Scientist: This site mixes oily side chains with charged and polar ones, spread over helices, a strand and loops. How does a small protein cover the oily parts without burying polar groups that have no partner? The target is a NUDIX domain-containing protein from Actinomycetes, possibly just one domain of it, and the binder is a 74-residue minibinder.

Target sequence: MSATTATTELSMERGWAPVDVPRSRTVVAVVVEWRDRVLLLRRSERVRHDKGRWHCVTGYLDHGASPEQQALVELHEETGLGVCALDSLEERGILNIPDAAGRMWRVHTFRVSTRQRRLRLDDEHDAYRWVAPQAVRRFGNRVTWLDEVLALSGTEAAHRAPSSREASRGR

Starting binder: MRRRRIYKIDSEDYTYVFLKLRDGSYAVSAVDKRSGPEFFYFYEDGELSALDDNDDARALLAAAKRRLERFLAR

Predicted structure:
Amino acid sequence: MSATTATTELSMERGWAPVDVPRSRTVVAVVVEWRDRVLLLRRSERVRHDKGRWHCVTGYLDHGASPEQQALVELHEETGLGVCALDSLEERGILNIPDAAGRMWRVHTFRVSTRQRRLRLDDEHDAYRWVAPQAVRRFGNRVTWLDEVLALSGTEAAHRAPSSREASRGR
Amino acid sequence: MRRRRIYKIDSEDYTYVFLKLRDGSYAVSAVDKRSGPEFFYFYEDGELSALDDNDDARALLAAAKRRLERFLAR
Repeated sequence: MSATTATTELSMERGWAPVDVPRSRTVVAVVVEWRDRVLLLRRSERVRHDKGRWHCVTGYLDHGASPEQQALVELHEETGLGVCALDSLEERGILNIPDAAGRMWRVHTFRVSTRQRRLRLDDEHDAYRWVAPQAVRRFGNRVTWLDEVLALSGTEAAHRAPSSREASRGR
Repeated sequence: MRRRRIYKIDSEDYTYVFLKLRDGSYAVSAVDKRSGPEFFYFYEDGELSALDDNDDARALLAAAKRRLERFLAR
């Protein structure tokens, strides 16, 4: 009760978040890594949107679930990976992404690593590939916001930090 | 971002694996040592709930809960 009230008060006290996004447009996205590769899943004919396109693990944020809980739920449901298969779980941040109608979506982004290459897909996905990060752009039929998720997760092969070494400062 | 610690407790037929989440709850797996299935649960507010809706997951719920609570009592 008081935690919910405090959260509401903090939001109002800060004036505005750039966009208030309803929970119905809030999702989690999970970038899954095995060794130096990322997981791409092909969306099946059973899904409502982006049929046949390659993407990461995603799902809507259910009422009552924290984003971290939802990420683990979606990961398990879509790939069969549970806690025992994970070496790490990192919260990477939030993306705000407009859809074609200009409505804003909130994407809680996570990065997980696993030693388990073999997956069990649900019926909303019909194929998977472990892809070197620099090869992802060869998947031209990928969900349009996949690249932003990968960037936030720190998965892009072109990521560099040359000035941080020269400046002796972490960023 | 700190890497979260995963804790493992072996029993005769299962390995129980716990991951503490940011909100203080736990993600919990019970893994059959004989290359059997993994069962997944959340522990929140003193209750352990099976994510998988099947008889085997529910049958292990009490054992998984006891192992986690024993671990937490240390």

Colleague: All the structures and outcomes here come from a computational model, with no experimental check. The target's helices present L72, V73, V83 and C84, bordered by E68, Q69 and H76, and a strand runs through D87, S88 and L89. The binder lays its own strands against the site, with V17, L19, L21, V31, F40 and F42 supplying nonpolar contacts. Each trial is compared with the reference, the best design so far.

Scientist: Trial 1 changes the binder's third and fourth strands: A to I at position 27 and F to Y at position 42. A27 grazes target L72 and V83, while F42 rests against target Q69, L72 and V73. What happens?

Colleague: The pair is predicted to weaken binding severely, and no reliable pose emerges. Isoleucine may be too bulky, or the tyrosine hydroxyl may lack a partner, but the two effects cannot be separated.

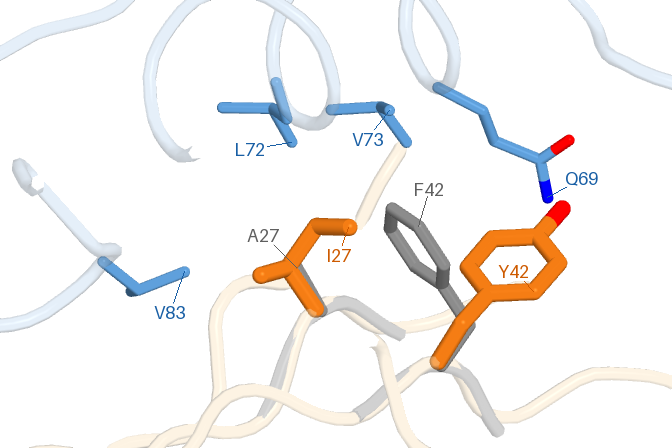
F to Y at position 42 and A to I at position 27, overlaid on the earlier pose near Q69, L72, V73 and V83, with old side chains gray, new ones orange and target residues blue. The close-ups each come from a single predicted structure, whose polar contacts are dashed; the text counts only contacts that most of the models share.

Scientist: Trial 2 combines R to K at position 4, A to E at position 27 and S to I at position 29. R4, in a loop, forms a salt bridge with target E68. A27 lies near target L72 and V83, and S29 hydrogen-bonds to the V83 backbone.

Colleague: Predicted binding is much weaker, with no dependable placement. Lysine keeps the charge, so I suspect the other two more: one brings a carboxylate toward oily residues, and the other replaces a small hydrogen-bond donor with a branched hydrocarbon.

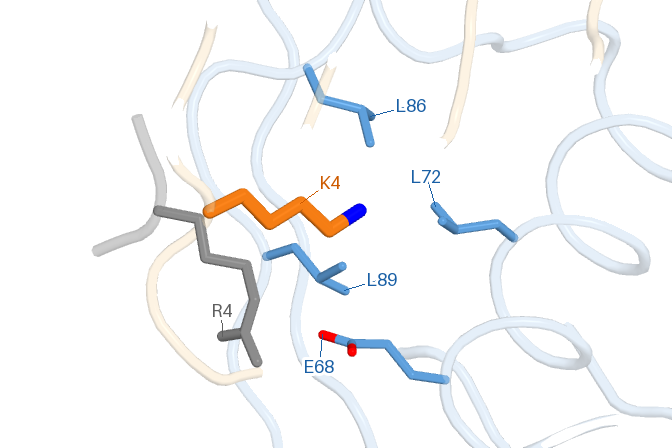
R to K at position 4, overlaid on the earlier pose near target E68, L72, L86 and L89.

Scientist: Trial 3 has R to H at position 4, L to V at position 21 and E to M at position 44. Besides R4's salt bridge, that involves L21's contact with target E68 and L72, and E44's hydrogen bond to target Q69.

Colleague: Binding is predicted to stay about the same, so the reference stands. H4 touches target E68 and L89 and makes a backbone hydrogen bond with L89. V21 keeps only E68, and M44 just brushes Q69. The binder's R2 and R3 engage target E91 and E90, while its R22 loses a hydrogen bond to E68. Gains and losses may cancel.

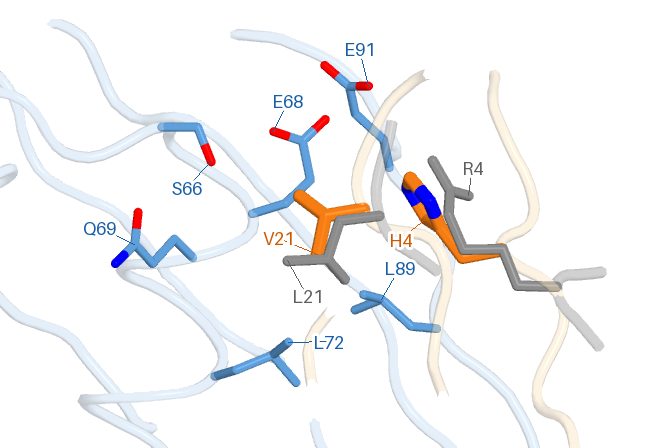
L to V at position 21 and R to H at position 4, near target E68, Q69, L72 and L89.

Scientist: Trial 4 stays in the fourth strand: E to L at position 38, F to W at position 40 and F to L at position 42. E38 lies against target G82 and C84 and hydrogen-bonds to the V83 backbone. F40 covers target L72, H76 and V83, next to F42 on Q69, L72 and V73.

Colleague: Together they are predicted to weaken binding sharply, leaving the pose uncertain. Removing a polar group while resizing two central side chains probably spoils the fit, though no single substitution can be blamed.

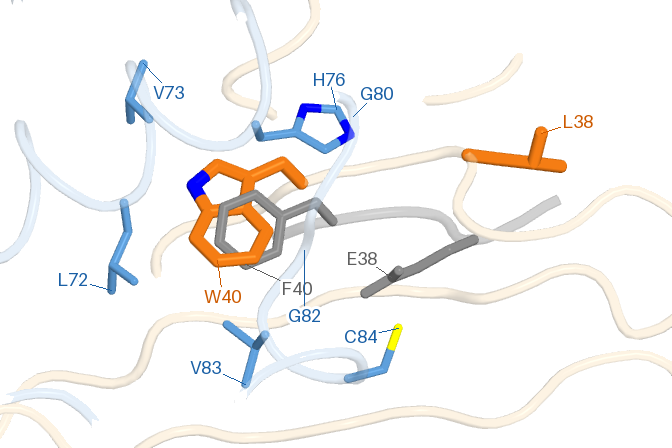
F to W at position 40 and E to L at position 38, near target L72, H76, G82, V83 and C84.

Scientist: What about trial 5, with S to R at position 29, E to R at position 38 and L to V at position 51? S29 and E38 both bond to the backbone of target V83, and L51, in a loop, leans on target V73 and H76.

Colleague: Again the model finds no convincing complex, and predicted binding weakens greatly. Two long, positive side chains may crowd the surface around V83, and valine has less reach than leucine.

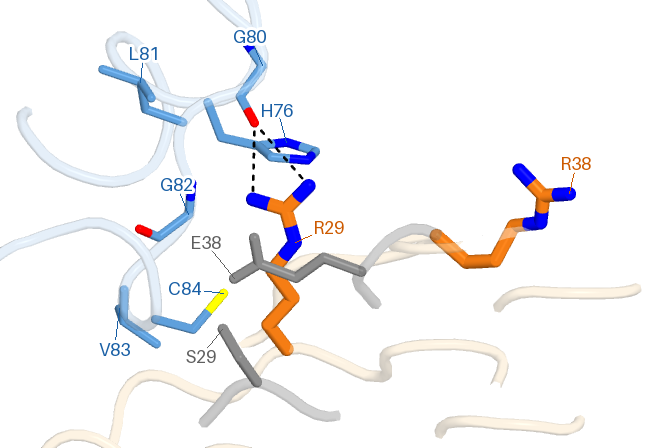
S to R at position 29 and E to R at position 38, near target H76, G82, V83 and C84.

Scientist: Trial 6 is E to L at position 44 alone, at the residue that hydrogen-bonds to target Q69.

Colleague: Predicted binding is essentially unchanged, and the substitution is not kept. L44 makes no lasting contact, and the binder's S29 also loses its bond to target V83. Neither hydrogen bond seems essential.

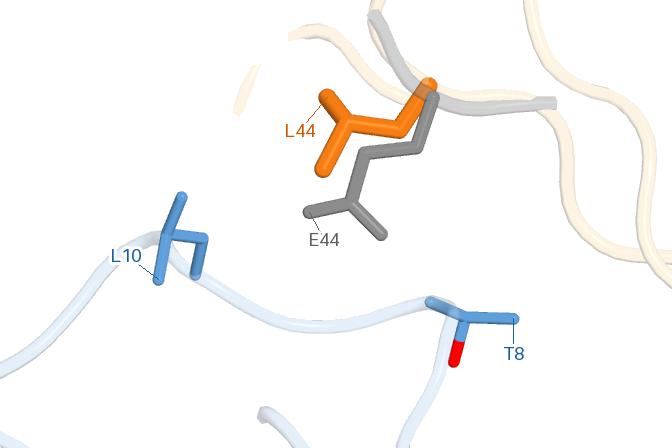
E to L at position 44, with the old binder overlaid on the new pose and target T8 and L10 drawn.

Scientist: Trial 7 pairs D to G at position 10, in the first strand, with E to K at position 12, in a loop. Neither old residue has a steady target contact.

Colleague: This is predicted to strengthen binding, and it becomes the reference. The new residues stay clear of the target too, but the binder's R3 gains a salt bridge with target E90, and its R4 settles against E68. Removing negative charge might suit this acidic edge, although the contacts give no direct explanation.

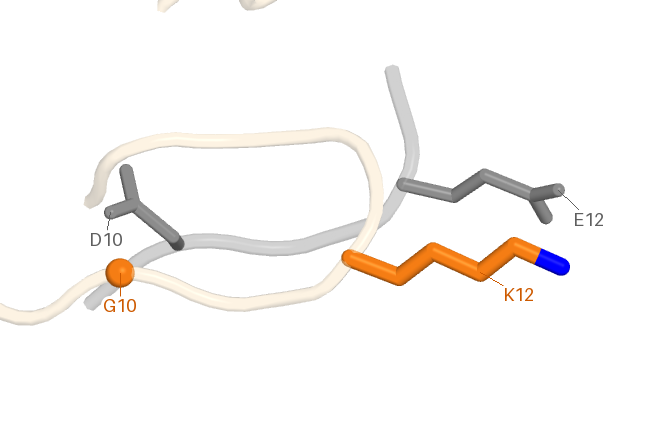
D to G at position 10 and E to K at position 12, with no target residue close enough to draw.

Scientist: Trial 8 brings V to Y at position 17, S to G at position 29 and L to M at position 51. In this reference, V17 in the second strand contacts target V83 and C84, S29 skims G82, V83 and C84, and L51 touches V73.

Colleague: The model predicts stronger binding, so all three carry forward. Y17 keeps both contacts, G29 only grazes target V83, and M51 reaches both V73 and H76. The binder's L19 leaves V83, and its K8 no longer sits near the like-charged target R115. Glycine may make room for the larger ring, but the credit belongs to the set.

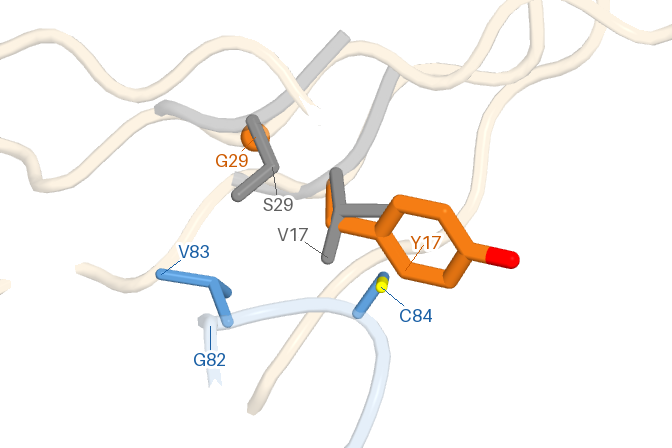
V to Y at position 17 and S to G at position 29, near target G82, V83 and C84.

Scientist: In trial 9 it is D to E at position 52, a loop residue that only brushes target H76.

Colleague: That makes no real difference to predicted binding, and D52 stays. E52 touches H76 just as lightly, so the extra length apparently adds little.

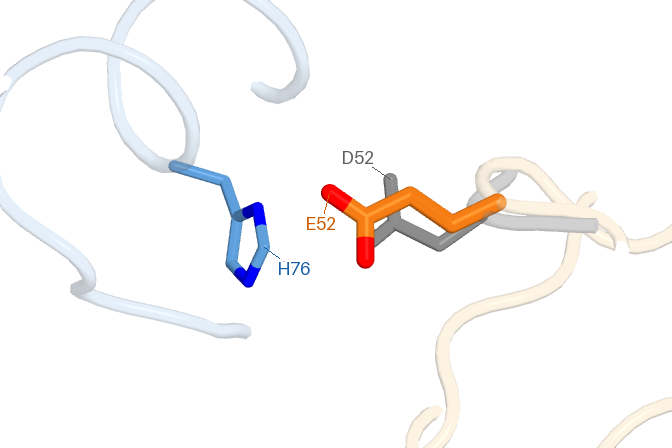
D to E at position 52, beside target H76.

Scientist: Trial 10 takes R to L at position 4, V to D at position 31 and D to M at position 52. R4 now has its salt bridge with target E68, plus side-chain contact and a backbone hydrogen bond with L89. V31 sits on target C84, and D52 is near H76.

Colleague: A large weakening of binding is predicted, without a trustworthy pose. Aspartate against C84 could be costly, since burying a charge strips away its water. The salt bridge goes too, though trial 3 tolerates that loss.

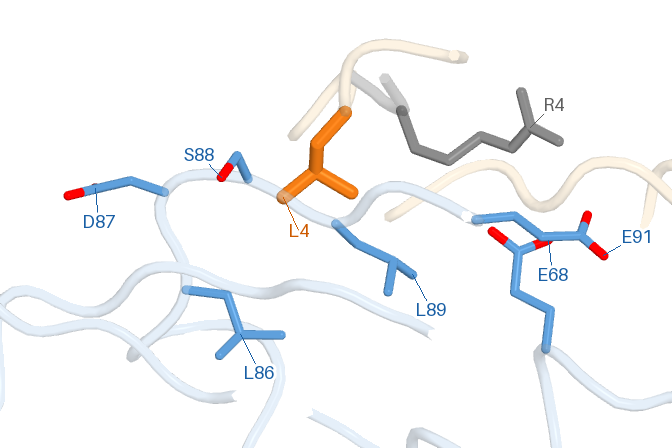
R to L at position 4, near target E68, S88, L89 and E91.

Scientist: Trial 11 makes three substitutions: I to L at position 6, L to K at position 21 and E to Y at position 38. I6 contacts target L86 and D87, L21 contacts E68, and E38 lies on G82 and C84, bonding to the backbone of V83 and C84.

Colleague: These are predicted to weaken binding heavily, and the placement becomes unreliable. Tyrosine cannot copy a carboxylate's hold on backbone amides, and lysine adds charge at a nonpolar position. Either could contribute.

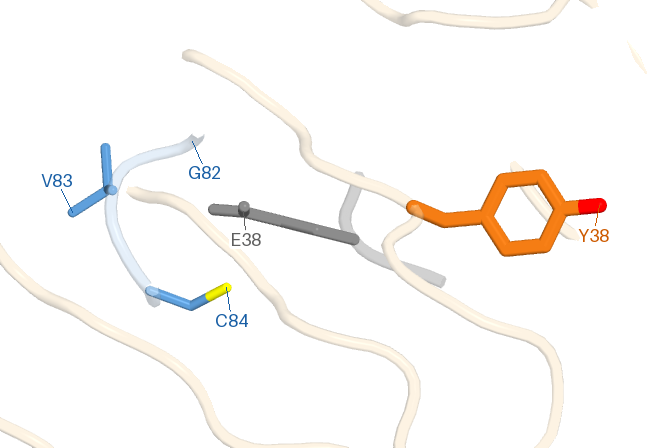
E to Y at position 38, overlaid on the earlier pose near target G82, V83 and C84.

Scientist: Trial 12 is just A to L at position 27, where alanine lightly touches target L72 and V83.

Colleague: That alone is predicted to weaken binding drastically, with no credible pose. Leucine suits those neighbors chemically, so size is the likely problem. Isoleucine and glutamate here accompany the same result, suggesting that the light contact marks a tight space.

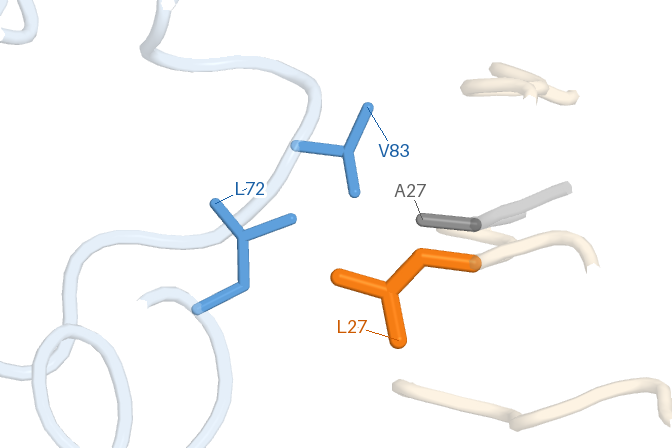
A to L at position 27, near target L72 and V83.

Scientist: Trial 13 is P to E at position 37, in the fourth strand. P37 has no stable contact with the target.

Colleague: Binding is predicted to strengthen, making this the reference. E37 has no stable contact either, and neighboring E38 loses target G82 and its backbone hydrogen bonds to V83 and C84. The contacts do not explain the gain. Replacing proline restores a backbone NH, which might help the strand.

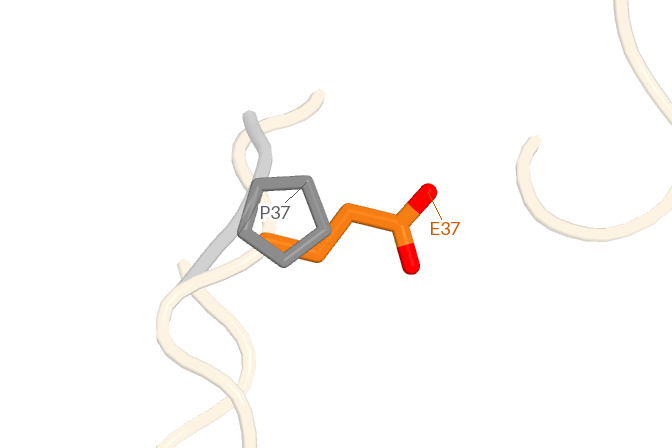
P to E at position 37, with no target residue near enough to show.

Scientist: Trial 14 has R to K at position 2, Y to F at position 7 and G to N at position 24. R2 makes a backbone hydrogen bond with target E91, and the other two have no steady target contact.

Colleague: Predicted binding weakens a great deal. K2 keeps the bond, and F7 and N24 remain off the target. The binder's I6 gains contact with target S88 and a backbone bond with D87, while its R4 loses contact with L89 and a salt bridge with E91. That hardly accounts for so large a drop. The loop may need glycine's flexibility.

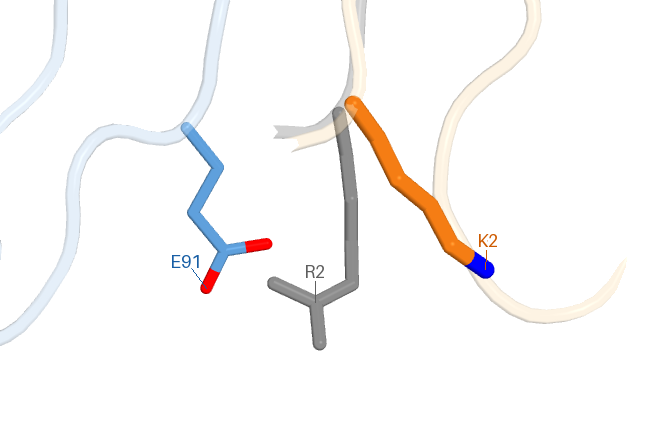
R to K at position 2, beside target E91.

Scientist: Trial 15 combines R to P at position 3, S to M at position 25 and F to I at position 40. R3 touches target S88 and forms a salt bridge with E90, S25 grazes Q69, and F40 covers L72, H76 and V83.

Colleague: The combination is predicted to strengthen binding, and it is kept. The pose shifts: P3 is off the target, M25 lies against target E68, and I40 retains H76 and V83. The binder's L19 reaches target S88, its L21 reaches L89, and its R22 forms a salt bridge with E68. Meanwhile R2 and R4 lose their backbone bonds, and R4 its bridge to E68. Closer packing by the strands may outweigh those losses.

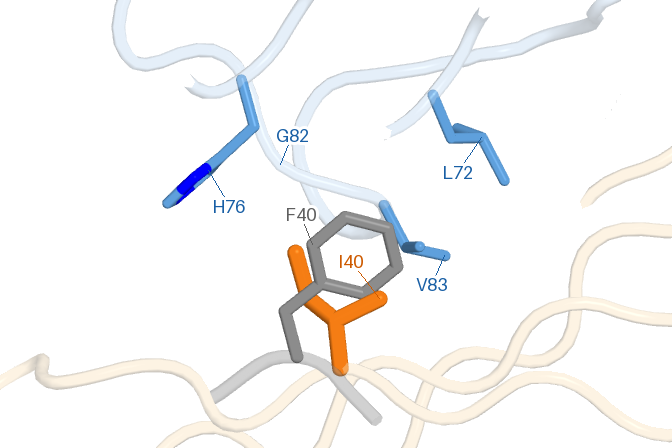
F to I at position 40, near target L72, H76, G82 and V83.

Scientist: Which design is best overall?

Colleague: That one, which carries the substitutions from trials 7, 8, 13 and 15. Its interface is confidently modelled, and its predicted binding is far stronger than at the start.

Final binder: MRPRRIYKIGSKDYTYYFLKLRDGMYAVGAVDKRSGEEFIYFYEDGELSAMDDNDDARALLAAAKRRLERFLAR

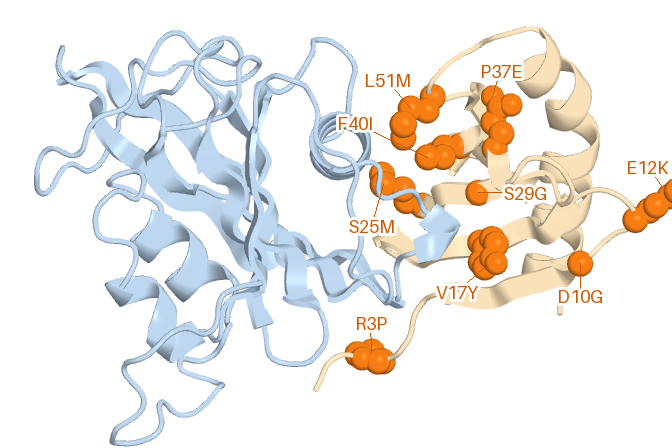
The final complex, with the target pale blue, the binder pale orange and side chains that differ from the start as orange spheres.

Scientist: So what does this target want from a binder?

Colleague: The predictions favor a largely nonpolar face with polar partners at its edges. Binder Y17 and V31 cover target C84, I40 covers H76 and V83, M51 covers L72 and V73, and F42 meets Q69. Aliphatic I6, L19 and L21 line the target from L86 to L89, and M25 rests on E68, which pairs with binder R22. Binder E38 again bonds to the backbone of V83 and C84, and every variant replacing it fares badly, though always alongside other substitutions.

The clearest lesson is to keep binder position 27 small. With less certainty, the predictions favor a small residue at 29 and no proline at 37, while 44 and 52 tolerate the single substitutions tried. Avoid adding bulk where the target's L72 and V83 come close, and be wary of new charges facing its oily patch.